Binder edits against a polyketide cyclase family protein

The target is Polyketide cyclase / dehydrase and lipid transport, from Paracoccaceae.

Target sequence: MLHVERTRDINATPEAIWTMLGRFMHIDEIAPAVTRVDALTAGSIGIGARRRCHFDNGGAMVEEVTSWTPGKGYSVTGSELDPIPLQALEAEIRIEPTANGGTKVVWSTDFRVKYGPLGWLLGQLMMKPMMGKVIEANLEGLAGEVGRA

Starting minibinder sequence: GIRKFASRAARFAYLRRVLERLAGDDDERGRKAARVYDLLERVADRNGAIGERSADVVIMLSELALERRAPREERLRLLSAMVKLAEWFHRMVQ

Co-folded model of the target and the binder:
Amino acid sequence: MLHVERTRDINATPEAIWTMLGRFMHIDEIAPAVTRVDALTAGSIGIGARRRCHFDNGGAMVEEVTSWTPGKGYSVTGSELDPIPLQALEAEIRIEPTANGGTKVVWSTDFRVKYGPLGWLLGQLMMKPMMGKVIEANLEGLAGEVGRA
Amino acid sequence: GIRKFASRAARFAYLRRVLERLAGDDDERGRKAARVYDLLERVADRNGAIGERSADVVIMLSELALERRAPREERLRLLSAMVKLAEWFHRMVQ
């Protein structure tokens, strides 16, 4: 598994940040690459909640919550990843208060690229930088949404 | 490591040459190599940074296969995977 992680301090309370992040089925309001979310489960939050995210390039993936700690974070596992060249994906978002009343947000993904050992090279050279930019854009979107609220 | 190039034109000229070496005289591999090149050039036209990184990945994979003297079937599978990767990169820049 390849690992990518980005961290951002946001000048908003952990409660304000969690209000945005905890709306699991509305990740399109934060993540600029996500154009639409389909709720796949009757339960909209917590372990087992499942969403299909559609991306601005026409791709999509299903994400299912595997851990959920209100006010602190959640994790997902990805499936139905084609045509994205990933064999596996997991993601985690966690938040921590900062000394000055703000919030430190840590957003990470662990993934495996298709095509075996050659896919590992694709992962190091292309998928890690691309995932990093997606996560950075998500953190910017989160900061922007909280700042407008 | 990643090769360095003085320009996009130099990078893509080298990409074409390495793909031709990987394909050799085989028609099917040749068609796939040409498609990889065409797709990556279009990617670079839309987004230079993504196009150049994509070209670097394909160059490195092709050089590795050539260095290891990959047999015909492995070269064909690699070129097929490269077409799919190039198609994905092209979707990404749309």

Every structure and outcome here is a computed prediction, not a laboratory measurement.

Round 1. What does W to V at position 88, in the binder's helix 4, do? Prediction: the edit is predicted to be harmful. W88 lies against the target's loop residues N57, P83, I84 and P85, whereas the valine variant cannot be placed reliably on the target. Valine is probably too small to cover the surface that the broad indole ring spans. W88 stays.

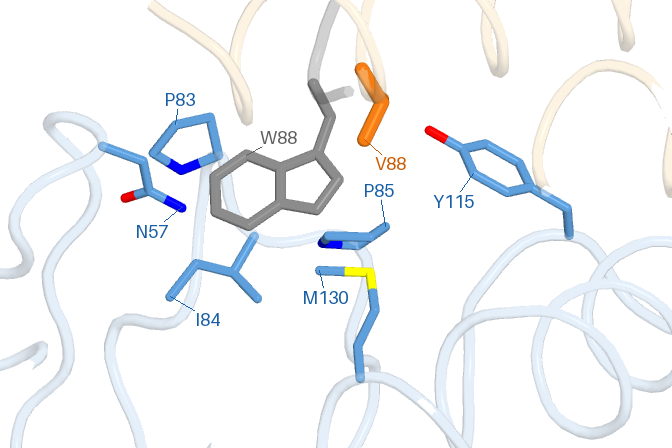
W to V at binder position 88 near target N57, P83, I84 and P85, with the old side chain gray, the new one orange and target residues blue. Here and below, any dashes link polar atoms that lie close in one sampled model; the discussion ignores those that don't recur across predictions.

Round 2. How does L to A at position 61, in the binder's helix 3, fare? Prediction: a large predicted gain. The leucine presses on target L118 and L121, which alanine only grazes. Binder S54, V57 and M82 gain contacts with target M126, L121 and L118, respectively, although binder L85 loses target Y115. Removing bulk may let the neighboring side chains settle closer. A61 is carried forward.

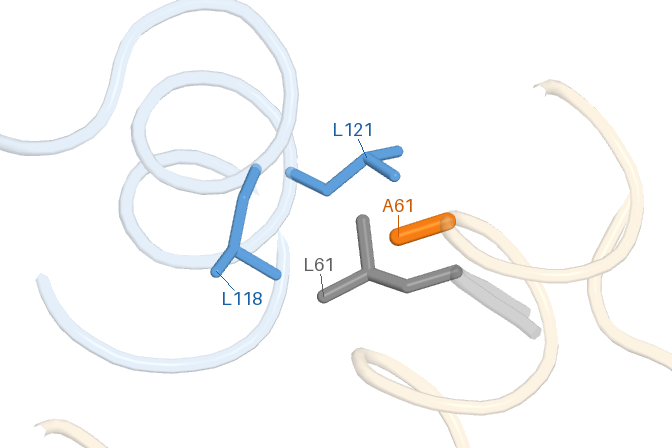
L to A at binder position 61, with target L118 and L121.

Round 3. What follows from R to V at position 53, also in helix 3? Prediction: predicted affinity falls. Both side chains touch target L125 and M126, but binder S54 and V57 lose target M126, and binder M92 loses target N57. Arginine's long, flexible chain may allow a fit that short, branched valine disturbs. R53 is retained.

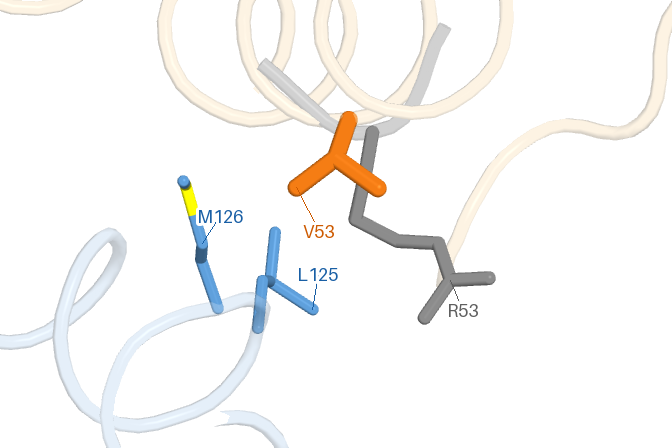
R to V at binder position 53, beside target L125 and M126.

Round 4. Does R to S at position 91, in helix 4, matter? Prediction: predicted affinity is about the same. Arginine rests on target P83, while serine only brushes target N57, and binder W88 loses target N57 and G59. Those contacts appear dispensable in this setting. The best design so far keeps R91.

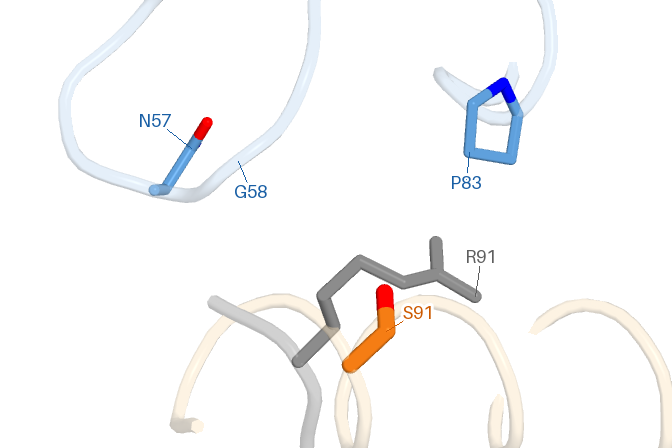
R to S at binder position 91, with target N57, G58 and P83.

Round 5. What happens with L to Y at position 85, in helix 4? Prediction: the variant is predicted to bind far more weakly. Leucine sits among target P85, L118 and L122, and with tyrosine no dependable arrangement of the complex emerges. A larger, rigid ring with a polar tip may not fit this nonpolar site. The edit is dropped.

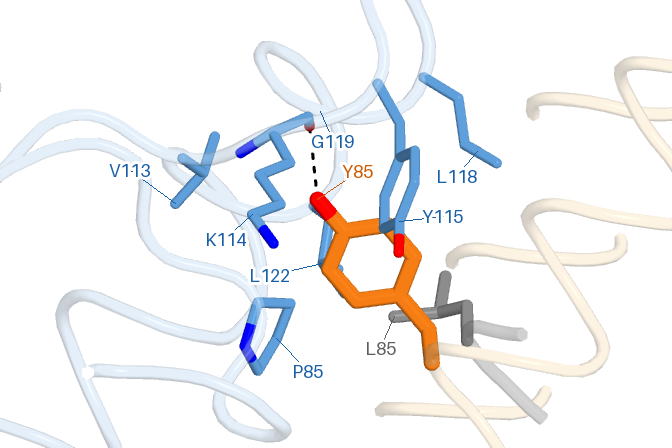
L to Y at binder position 85, among target residues including P85, Y115, L118 and L122.

Round 6. What is the effect of A to I at position 61? Prediction: predicted affinity decreases sharply. Where alanine skims target L118 and L121, isoleucine presses on them and on P117. Binder L85 gains target Y115, but binder W88 loses target N57 and G59, and binder M92 loses target N57. Bulk here seems to add local contact at the expense of the wider fit. A61 stays.

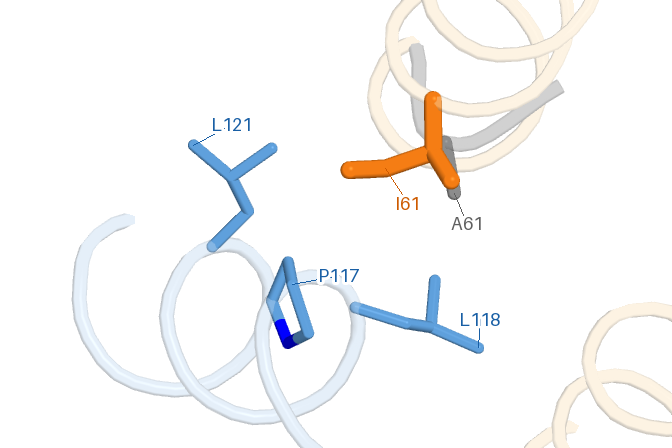
A to I at binder position 61, with target P117, L118 and L121.

Round 7. How does the design respond to I to N at position 50, in helix 3? Prediction: a predicted loss. Either residue makes only glancing contact with target M126, yet binder S54, K84 and W88 lose target M126, Y115 and G59, respectively. The local contact does not explain this. Asparagine, polar and less suited to helices, may unsettle the binder itself. I50 is kept.

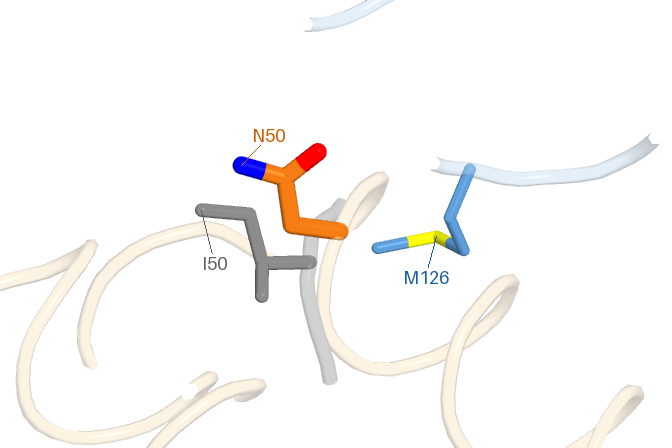
I to N at binder position 50, near target M126.

Round 8. What comes of S to L at position 54, in helix 3? Prediction: the variant is predicted to bind far more tightly. Serine and leucine both contact target M126, but leucine offers more nonpolar surface, which probably suits methionine better. Binder F89 also gains target M130, while binder R91 loses target P83. L54 joins A61 in the best design so far.

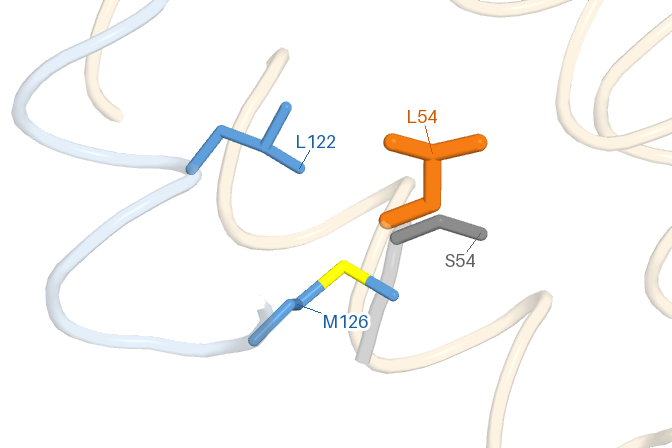
S to L at binder position 54, with target L122 and M126.

Round 9. What does A to Q at position 81, in helix 4, do? Prediction: the edit is predicted to be harmless, with no clear benefit. Glutamine lies against target Y115 just as alanine does, suggesting there is room for a longer, polar side chain beside this loop. A81 remains.

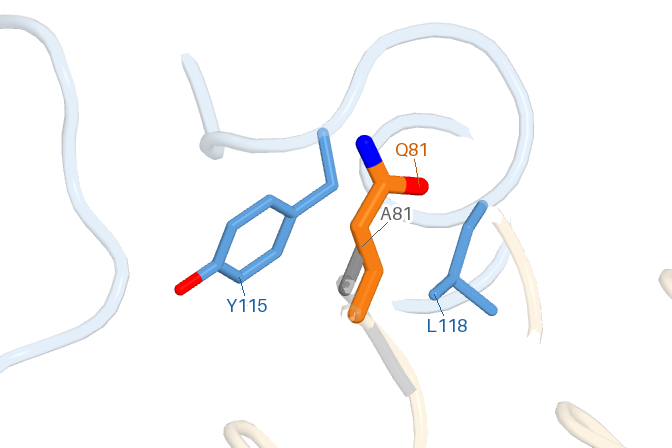
A to Q at binder position 81, near target Y115 and L118.

Round 10. And what about A to D at position 81? Prediction: predicted affinity holds roughly steady. Aspartate also preserves the contact with target Y115. Burying an unpaired charge is usually costly, so this tolerance suggests a position partly open to solvent. The edit is not carried forward.

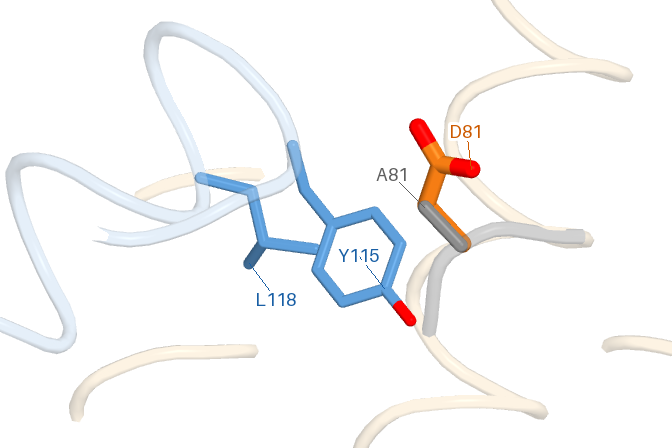
A to D at binder position 81, near target Y115 and L118.

Round 11. How does L to V at position 78, in helix 4, fare? Prediction: no clear predicted gain or loss. Leucine leans on target L118, which the shorter valine hardly reaches. That contact seems to contribute little, perhaps because other binder residues also cover target L118. L78 stays.

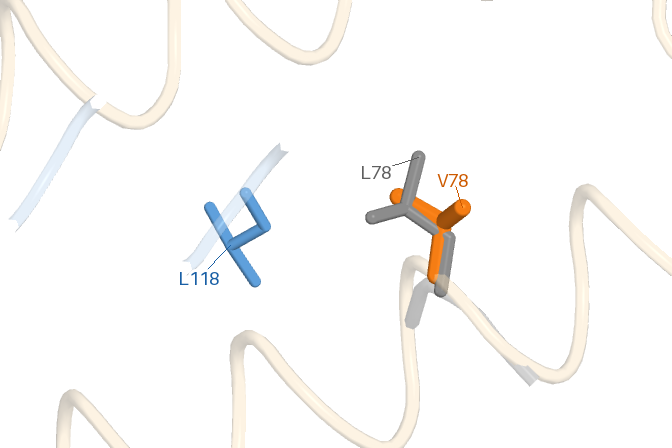
L to V at binder position 78, beside target L118.

Round 12. What follows from A to W at position 61? Prediction: a large predicted loss. In place of alanine's light touch on target L118 and L121, tryptophan lies against target Y115 and L118 and hydrogen bonds to the L118 backbone. Binder W88 gains target M127 and M130, but binder V57 loses target L121, and binder L78 and M82 lose target L118. As with leucine and isoleucine, bulk here probably displaces the surrounding interface, and the hydrogen bond does not appear to compensate. A61 is retained.

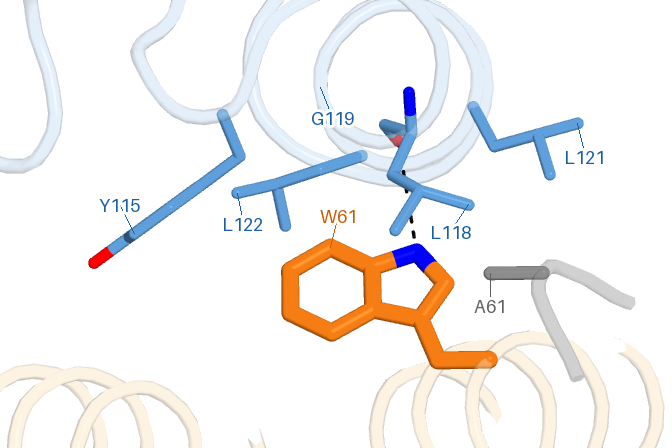
A to W at binder position 61, among target Y115, L118, G119, L121 and L122.

Round 13. Does L to V at position 85 matter? Prediction: predicted affinity rises. Leucine contacts target P85, L118 and L122, whereas valine contacts target Y115 and L122, and binder M60 now reaches target L125. Taken with the tyrosine result, this suggests a confined site that prefers a compact nonpolar residue. V85 is carried forward with L54 and A61.

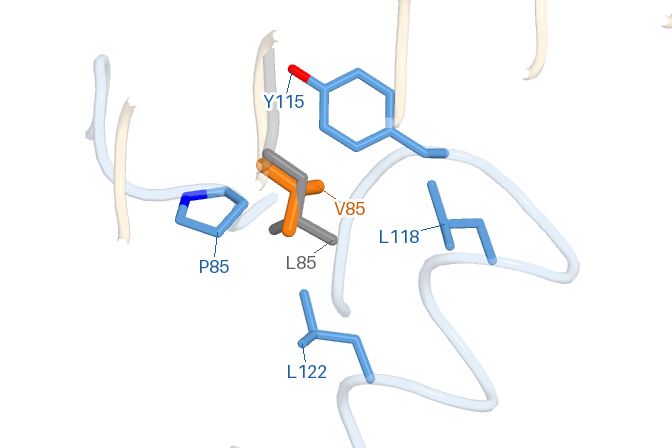
L to V at binder position 85, with target P85, Y115, L118 and L122.

Round 14. What happens with R to W at position 53? Prediction: the edit is predicted to be very harmful. Arginine rests against target M126, but the tryptophan variant's placement is too uncertain for contacts to explain the result. Since valine also fares worse, arginine's flexibility or charge may matter more here than nonpolar surface. R53 stays.

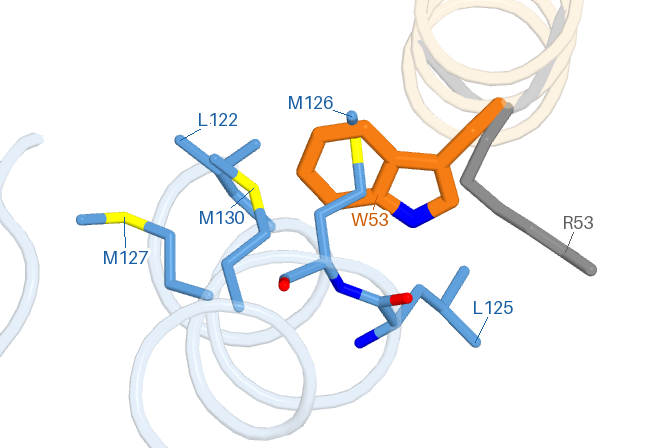
R to W at binder position 53, with the variant laid onto the earlier design's pose near target L122, L125, M126, M127 and M130.

Round 15. What is the effect of V to M at position 57, in helix 3? Prediction: predicted affinity falls steeply. Valine nestles among target L121, L122, L125 and M126. Methionine keeps those leucines but trades target M126 for L118, and binder M60 loses target L125. The longer chain probably overfills a site that valine fits closely. V57 is kept.

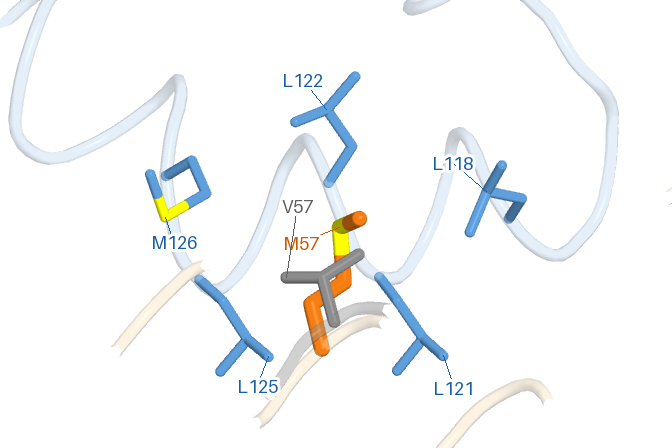
V to M at binder position 57, among target L118, L121, L122, L125 and M126.

The best design overall combines S to L at position 54, L to A at position 61 and L to V at position 85. It is predicted to bind far more tightly than the start, and its interface is modelled with confidence.

Final sequence: GIRKFASRAARFAYLRRVLERLAGDDDERGRKAARVYDLLERVADRNGAIGERLADVVIMASELALERRAPREERLRLLSAMVKVAEWFHRMVQ

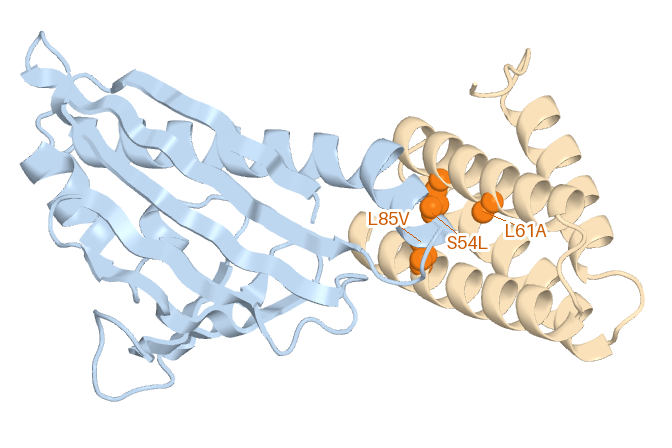
The whole final complex, with the target pale blue, the binder pale orange and the side chains that differ from the start as orange spheres.

The predictions favor a closely fitted, mostly nonpolar face on binder helices 3 and 4, set against the target's helical L118, L121, L122, L125, M126 and M130 and its nearby loops. On the binder, that means leucine at 54 against target M126, compact valines at 57 and 85, a small alanine at 61 beside target L118, and a broad tryptophan at 88 over target P83 to P85. Arginine at 53 and isoleucine at 50 are favored over the replacements tried. Binder I2, M60, M82, K84, F89 and M92 also make contact, but their preferences are untested, while positions 78, 81 and 91 tolerate the edits tried.

The predictions argue against extra bulk at binder positions 57, 61 and 85, shrinking W88, swapping R53 for a nonpolar residue, and putting asparagine at 50. Against this target, a side chain sized to let its neighbors sit well appears to be worth more than one that adds contacts of its own.